# A nanobody against the ribonuclease P protein component

The surface covered by this nanobody ran from one face of a helix near the target's N-terminus, across the neighboring strands, to a lysine-rich edge. It offered hydrophobic side chains, polar groups and a good deal of positive charge. The target was the protein component of ribonuclease P from Mycoplasmatota, possibly just one domain of it.

Target sequence: MKKRFRVKKSEQIEKIVHTRKMVKNPYFRLYKRENHDLPHFRFAVSVSKKYGKAHERNKVKRQIRAIVAAQTIRKSIDFLIVVSPQTKSLSFAAMQEALCSLLARHNIIEVS

Starting nanobody: EVQLVESGGGLVQAGGSLRLSCVASGITIDDDIMAWYRQPPGNERDWVATILIDRTLYADSVKGRFTVSRDNAKNTLYLQMNSLEPEDTATYYCWDKDAKIWGQGTLVTVSS

In silico complex, binder last:
Amino acid sequence: MKKRFRVKKSEQIEKIVHTRKMVKNPYFRLYKRENHDLPHFRFAVSVSKKYGKAHERNKVKRQIRAIVAAQTIRKSIDFLIVVSPQTKSLSFAAMQEALCSLLARHNIIEVS
Amino acid sequence: EVQLVESGGGLVQAGGSLRLSCVASGITIDDDIMAWYRQPPGNERDWVATILIDRTLYADSVKGRFTVSRDNAKNTLYLQMNSLEPEDTATYYCWDKDAKIWGQGTLVTVSS
């Protein structure tokens, strides 16, 4: 995933989590804000230390970035994906289904 | 009943330190996105710090001086405030973004 699609600054992440509306399932929590000045989307991934060791947390971040990269994401949004420790039990296909379900529910992906 | 109760506020001289506590009851704050806000006298509520499950975020005005932390065993969020300045004078509020509840606030007064 290219760096221009990643939210890194603390203030920008705080703006995403300042929203009072979130969607969730047992595996993910998903926060979204509109960013009308942005010509594309951006996102961040947050993984609990309870998920596993550092290399395991980095692996799931890479998997989530791959899932997001495969989707048609609406422009001008910033979003945060919070990963529950329960997600460690999922296959990649199950992880993709659980995450894409939330992306659709929060109107982040385009249905085409 | 679900509550957040702040404590640890008081009067302190400039350059001093205080530690604020936010004790949760009726909910478990483990893995919740939580924040500290402050309301200076006669002003709007300003963001101070946020704790995610894998990182902490700080407003520029407090970065390097304030530290947010969480003790899951005590179900308590903390704000360590060092090198206090008169501009830090405010009522400090604890916020659980996932449970959508505010604490009642604790007053911090920093004298010059």
């Amino acid at each position: 995933m290219k760096k221009r699609f990643r939210v890194k600054k603390s203030e920008q992440i705080e703006k995403i989590v300042h929203t009072r509306k979130m969607v969730k399932n047992p595996y993910f929590r998903l926060y979204k804000r509109e960013n009308h000045d942005l010509p594309h989307f951006r996102f961040a991934v947050s993984v609990s230390k309870k998920y596993g060791k550092a290399h395991e947390r980095n692996k799931v971040k890479r998997q989530i970035r791959a899932i997001v990269a495969a989707q048609t994401i609406r422009k001008s949004i910033d979003f945060l994906i919070v990963v529950s420790p329960q997600t460690k039990s999922l296959s990649f296909a199950a992880m993709q289904e659980a995450l894409c379900s939330l992306l659709a529910r929060h109107n982040i992906i385009e249905v085409s | 009943e679900v509550q957040l109760v702040e404590s640890g506020g008081g009067l302190v001289q400039a350059g001093g330190s205080l530690r604020l506590s936010c004790v949760a009851s009726g909910i478990t704050i483990d893995d919740d996105i939580m924040a500290w806000y402050r309301q200076p006298p006669g002003n709007e509520r300003d963001w101070v710090a946020t704790i995610l499950i894998d990182r902490t975020l700080y407003a520029d005005s407090v970065k390097g001086r304030f530290t947010v932390s969480r003790d899951n065993a005590k179900n308590t969020l903390y704000l360590q405030m060092n090198s206090l300045e008169p501009e830090d004078t405010a009522t400090y509020y604890c916020w659980d973004k996932d449970a959508k509840i505010w604490g009642q606030g604790t007053l911090v007064t920093v004298s010059s």

None of these nanobodies was made or assayed, so every structure and every effect on binding is a prediction. Residues were numbered sequentially along each chain, not by an antibody scheme. At each step, mutations were applied to the incumbent, the best design up to that point, and the variant was compared with it.

## Step 1: D98H

In the starting design, Asp98 of CDR3 formed a salt bridge with the target's Arg29 and a hydrogen bond to its Tyr31. D98H replaced the carboxylate with a mostly neutral imidazole ring.

The variant scored about level with the starting design, which remained the incumbent. The model could not place it on the target with confidence, so the contacts of His98 were unknown. Histidine would not be expected to keep the salt bridge, but a tie without a reliable structure said little about that interaction's worth.

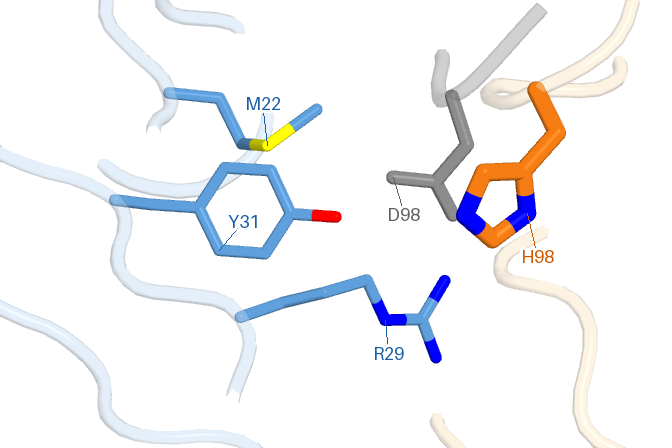
D98H beside the target's Met22, Arg29 and Tyr31, with the old side chain in gray, the new one in orange and target residues in blue. The close-ups each come from a single predicted structure, whose polar contacts are dashed; a bond that most other predictions lack is treated as absent in the text.

## Step 2: I53P

Ile53, in CDR2, lay against the target's Ser46, Val47, Ser48 and Val82. I53P exchanged its branched side chain for a compact ring that also restricts the backbone.

By the model, this variant was far more likely to bind, and it became the incumbent. Pro53 rested on only Ser48 and Val82. Elsewhere, the binder's Asp31 gave up its salt bridge with Lys50 to pack against and hydrogen-bond with Ser48. Binder Asp98 added packing on Arg29, while binder Asp54 lost a hydrogen bond to the Val47 backbone. Since proline touched less of the target than isoleucine had, the gain probably came from fit, or from holding CDR2 in a suitable shape.

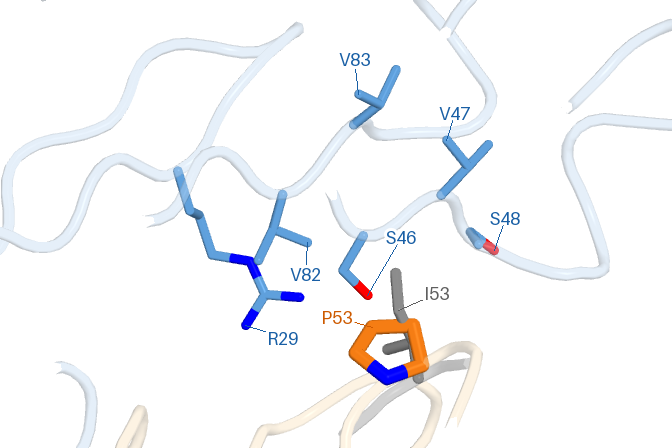
I53P with the target's Arg29, Ser46, Val47, Ser48, Val82 and Val83.

## Step 3: P53A

P53A removed the ring that now sat on the target's Ser48 and Val82, leaving a methyl group and a freer backbone.

The alanine variant scored far below the incumbent and was dropped. Ala53 still touched Ser48 but no longer reached Val82. Simply being smaller than isoleucine was therefore not enough. Proline seemed to combine a constrained backbone with enough hydrocarbon to meet the valine, although this comparison could not separate the two effects.

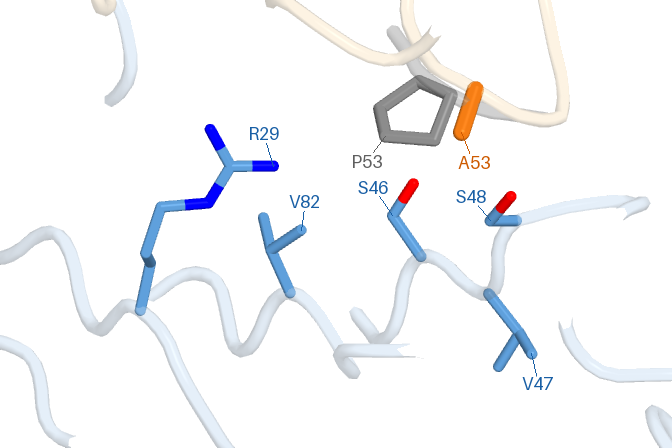
P53A among target residues Arg29, Ser46, Val47, Ser48 and Val82.

## Step 4: R55L

Arg55 of CDR2 donated a hydrogen bond to the backbone of the target's Val45, but also brought its positive charge near that of the target's Lys61. R55L removed both the donor and the charge.

The model judged the variant less likely to bind, and Arg55 stayed. Leu55 only grazed Ser46. The binder's Leu52 gained packing on Ser46 and its Asp54 gained contacts with Val47, while framework Tyr37 stopped packing on the target's His18. The arginine's hydrogen bond was apparently worth more than relief from the nearby like charge.

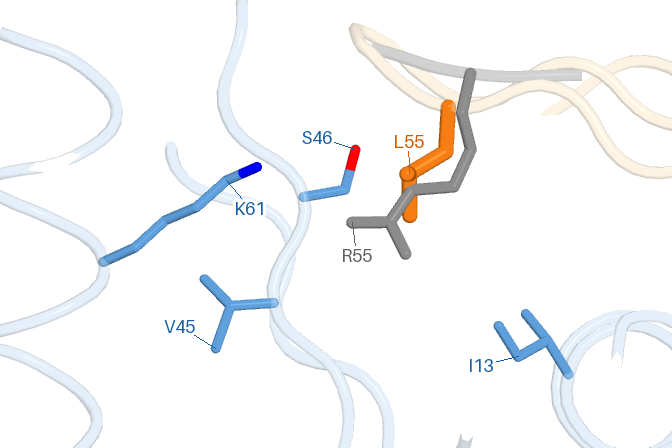
R55L shown with Ile13, Val45, Ser46 and Lys61 of the target.

## Step 5: P53E, L57Y and D98L

P53E put an acid where proline met the target's Ser48 and Val82. L57Y enlarged a CDR2 leucine lying on Ser10 and Ile13 of the target helix. D98L made a hydrophobic residue of the aspartate that engaged the target's Arg29 and Tyr31.

Together these scored far below the incumbent and were discarded. No dependable pose emerged. Losing the proline was a plausible cause, given step 3, as was losing the partner for Arg29, but the drop could not be assigned to any one mutation.

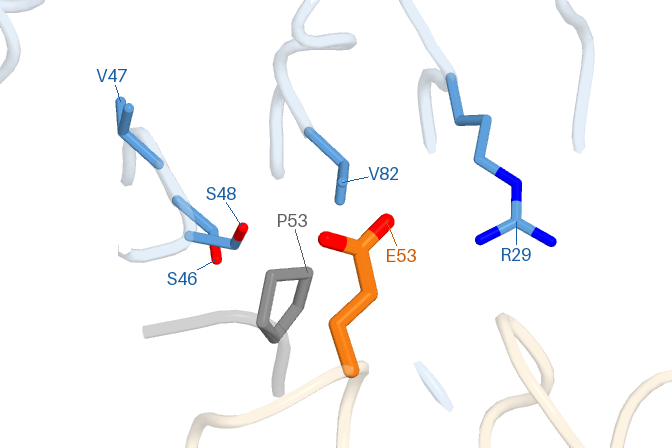
P53E with the target's Arg29, Ser46, Val47, Ser48 and Val82.

## Step 6: D54W and R55L

In the incumbent, Asp54 of CDR2 packed against and hydrogen-bonded to the target's Ser46, and made a salt bridge with its Lys61. Neighboring Arg55 bonded to the target backbone at Val45. D54W and R55L replaced this charged pair with large hydrophobic residues.

The double mutant was far less likely to bind, by the model, and was not kept. Its position on the target was uncertain. R55L alone had cost less, which suggested that tryptophan added to the damage, perhaps through its bulk or the loss of the negative charge.

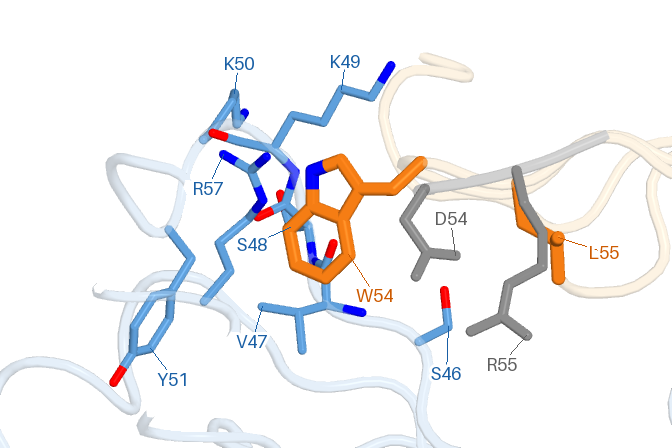
D54W and R55L, with the variant laid onto the earlier design's pose, near target residues Ser46 through Tyr51 and Arg57.

## Step 7: D54N

D54N turned the carboxylate that met the target's Ser46 and Lys61 into an amide, keeping nearly the same shape without the charge.

This variant scored far below the incumbent, so the aspartate was retained. Asn54 kept the hydrogen bond and packing with Ser46 but lost the salt bridge. The binder's Arg55 left Val45 and Lys61 for the backbone of the target's Lys8, and binder Tyr37 lost its packing on His18. The negative charge probably did two jobs, pairing with Lys61 and allowing Arg55 to sit close to that lysine.

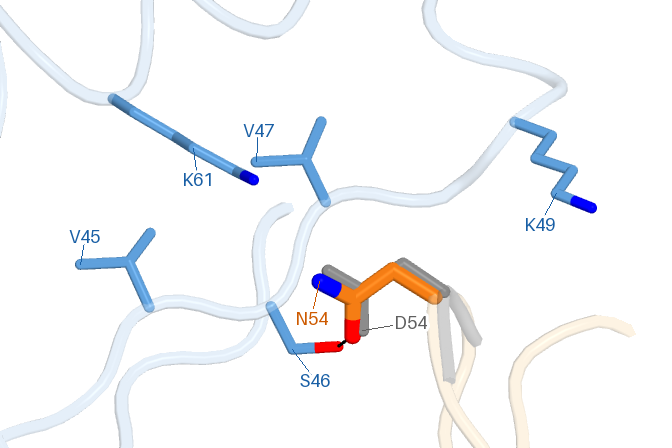
D54N beside the target's Val45, Ser46, Val47, Lys49 and Lys61.

## Step 8: L57Y and Y58L

At the end of CDR2, Leu57 covered the target's Ser10 and Ile13, while Tyr58 just brushed Ser10. L57Y and Y58L swapped the two side chains.

The swap scored above the incumbent and took its place. Tyr57 covered the same residues as leucine had, and the backbone of Leu58 formed a hydrogen bond to Ser10. Binder Leu52 gained packing on Ser46, and binder Asp54 gained packing and a backbone-directed hydrogen bond at Val47. Packing was lost between binder Tyr37 and His18, and between binder Asp98 and Arg29. A closer seating of CDR2 may have helped, though neither mutation could be credited alone.

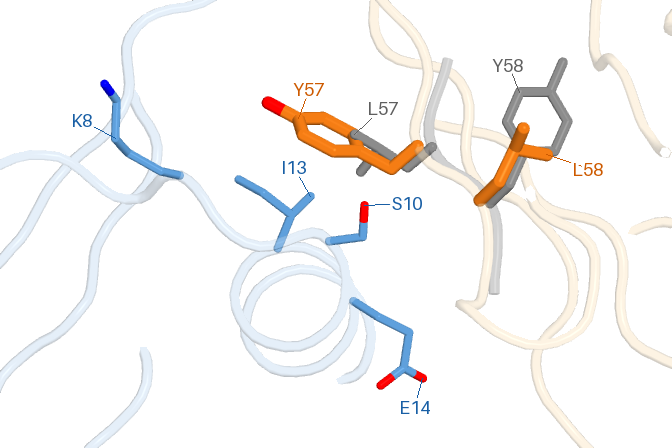
L57Y and Y58L next to target residues Lys8, Ser10, Ile13 and Glu14.

## Step 9: Y57L, K97A and I101L

Y57L restored leucine over the target's Ser10 and Ile13. K97A shortened a CDR3 lysine that packed on the target's Val17 and Tyr31 and hydrogen-bonded to its backbone at Val17 and Thr19. I101L changed a CDR3 residue with no persistent target contact.

The model rated this combination more likely to bind, and all three mutations were carried forward. Leu57 lay on Ser10 and Ile13, Ala97 touched only Tyr31, and Leu101 stayed off the interface. The binder's Tyr37 and Trp95 gained packing on His18, as did Pro53 on Ser48. Binder Leu52 loosened from Ser46 and Leu80, and Asp54 lost its hydrogen bond to Val47. Removing a long, positive side chain may have let the binder settle against the basic target's helix, but that mutation was not tested separately.

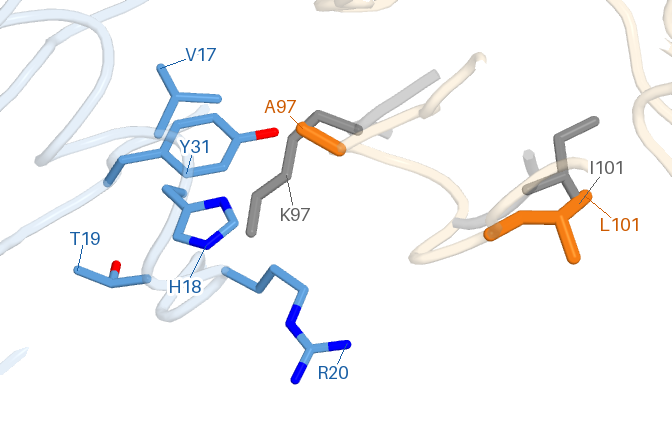
K97A and I101L with the target's Val17, His18, Thr19, Arg20 and Tyr31.

## Step 10: L52H

Leu52, in CDR2, now made only light contact with the target's Ile13, Ser46 and Leu80. L52H introduced a polar aromatic ring there.

The result fell far below the incumbent and was set aside. His52 packed on Leu80, binder Asp54 regained its contacts with Val47, and binder Arg55 was no longer close to Lys61. These seemingly helpful changes did not explain the drop. One possibility was that the imidazole paid a price for being buried among hydrophobic side chains.

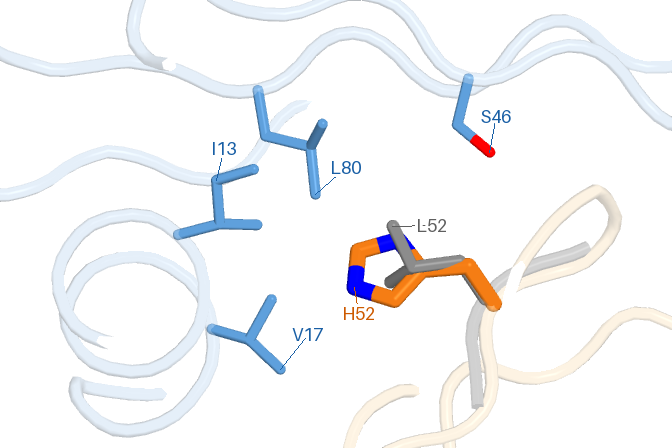
L52H among the target's Ile13, Val17, Ser46 and Leu80.

## Step 11: P53A, L57W and W95F

P53A again removed the ring over the target's Ser48 and Val82. L57W put a bulky indole in place of the leucine on Ser10 and Ile13. W95F shrank the CDR3 tryptophan that rested on the target's Val17, His18 and Arg20.

By the model, the triple mutant was far less likely to bind, and the incumbent stood. No trustworthy complex was obtained. P53A alone had caused a large fall earlier and might have accounted for this one, leaving the other two mutations unresolved.

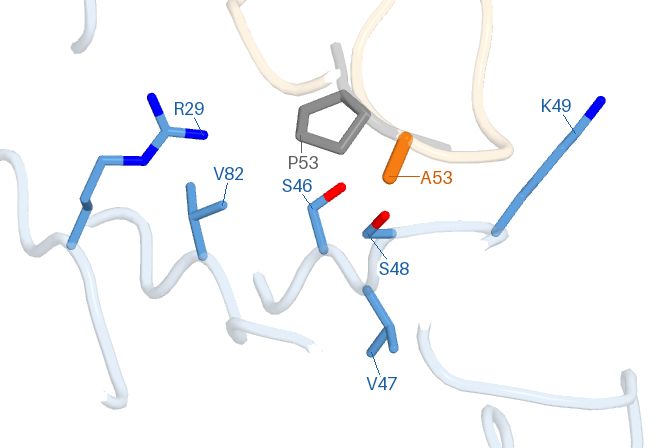
P53A near target residues Arg29, Ser46 through Lys49, and Val82.

## Step 12: T28D and L58Y

T28D added an acid to CDR1 at a threonine with no lasting target contact. L58Y restored tyrosine at a position where leucine by now only skimmed the target's Ser10.

The pair scored about the same as the incumbent and was not adopted. Asp28 found no steady partner, Tyr58 skimmed Ser10 in turn, and the binder's Trp102 gained packing on His18. Both mutated positions seemed peripheral, which cast doubt on any special role for the Leu58 side chain.

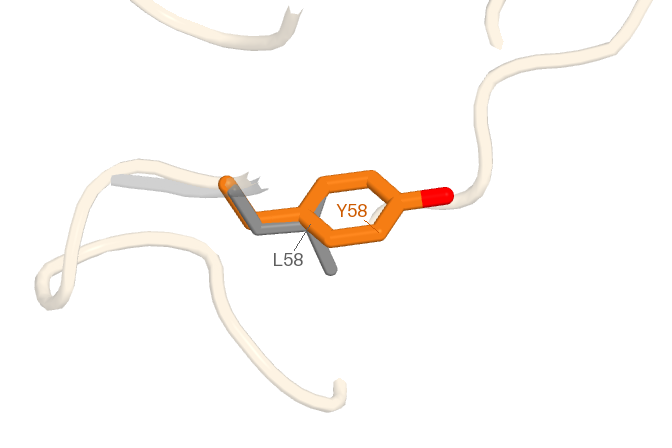
L58Y, with no target residue close enough to be drawn.

## Step 13: D54N

D54N was applied again, this time to the incumbent from step 9, whose Asp54 still held the target's Ser46 and Lys61.

Once more the variant was far less likely to bind, by the model, and was rejected. Asparagine preserved the Ser46 contacts but not the salt bridge. Binder Arg55 again left Val45 and Lys61, and binder Lys100 lost its packing on Arg20. A similar result in two backgrounds strengthened the inference that position 54 needed the charge as well as the shape.

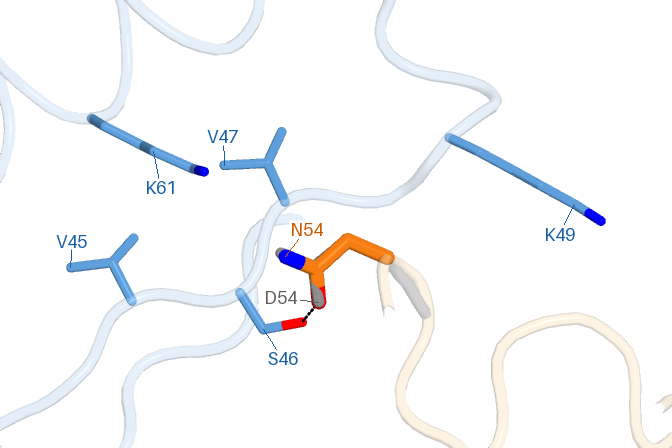
D54N in the later design, with the target's Val45, Ser46, Val47, Lys49 and Lys61.

## Step 14: D30V

Asp30 of CDR1 formed a salt bridge with the target's Lys50. D30V replaced it with a small, branched hydrophobic residue.

The model found the variant about as likely to bind as the incumbent, which was kept. Val30 made only glancing contact with Lys50. Unlike the salt bridge at Lys61, this one appeared dispensable, perhaps because it lay at the rim, where water competes well for charged groups.

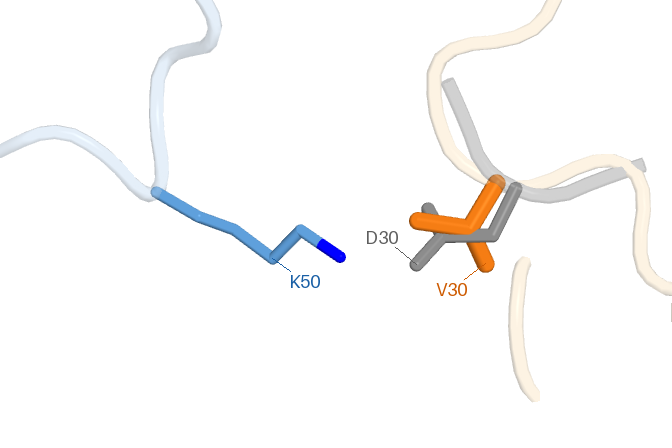
D30V beside the target's Lys50.

## Step 15: D31V

The adjacent Asp31 hydrogen-bonded to the target's Ser48 and, through its own backbone, to Arg29. D31V made the same substitution here.

This variant scored below the incumbent and was not carried forward. Val31 kept the backbone bond to Arg29 but lost the bond to Ser48, and binder Pro53 stopped packing on Val82. The aspartate's polar side chain probably helped to keep CDR1 and the neighboring proline seated.

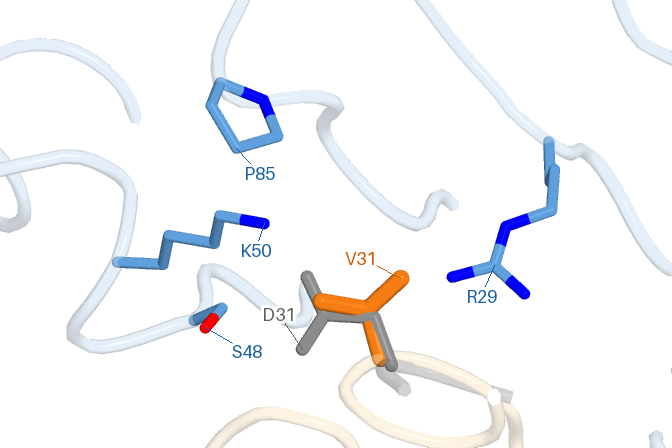
D31V with target residues Arg29, Ser48, Lys50 and Pro85.

## Step 16: D31G, I33F and L52A

D31G removed the side chain that bonded to the target's Ser48. I33F enlarged a CDR1 isoleucine packed on the target's Val17 and Tyr31. L52A trimmed the leucine that lightly touched its Ile13, Ser46 and Leu80.

The combination scored far below the incumbent and was dropped. With no confident placement of the binder, the cause remained open. A lost hydrogen bond, crowding at position 33 and a cavity at position 52 were all possible.

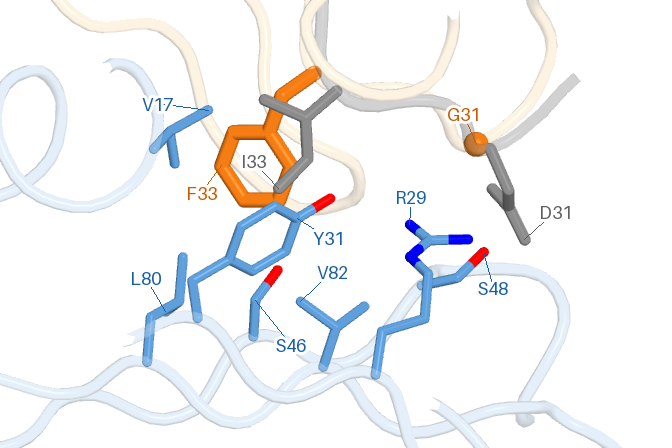
I33F and D31G with the target's Val17, Arg29, Tyr31, Ser46, Ser48, Leu80 and Val82.

## The final design and what the target favored

The best design was the incumbent from step 9, which differed from the start by I53P, Y58L, K97A and I101L. It was far more likely to bind than the starting nanobody, by the model, and its interface was predicted with confidence.

Final nanobody: EVQLVESGGGLVQAGGSLRLSCVASGITIDDDIMAWYRQPPGNERDWVATILPDRTLLADSVKGRFTVSRDNAKNTLYLQMNSLEPEDTATYYCWDADAKLWGQGTLVTVSS

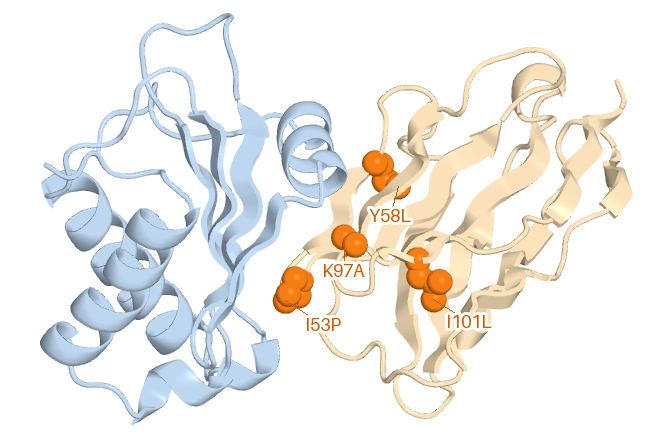
The whole final complex, with the target in pale blue, the binder in pale orange and the side chains that differ from the start as orange spheres.

The clearest preferences lay in CDR2. The predictions favored proline at binder position 53, over the target's Ser48 and Val82; aspartate at 54, for Ser46 and Lys61; and arginine at 55, for the Val45 backbone. Leucine was preferred to histidine at 52. In CDR1, aspartate was favored over valine at 31, opposite Ser48.

The rest of the modelled interface was less well tested. The binder's Ile33, Tyr37, Trp47, Leu57 and Trp95 covered the target helix from Ser10 to His18 with hydrophobic and aromatic side chains. Binder Asp98 paired with the target's Arg29 and Tyr31, although its one isolated substitution was inconclusive. Alanine at 97 was favored only as part of a combination, and binder positions 28, 30 and 58 appeared tolerant.

Above all, the predictions argued against shrinking Pro53, neutralizing Asp54 or putting histidine at 52. Less strongly, they disfavored trading the hydrogen bonds of Asp31 or Arg55 for hydrophobic side chains.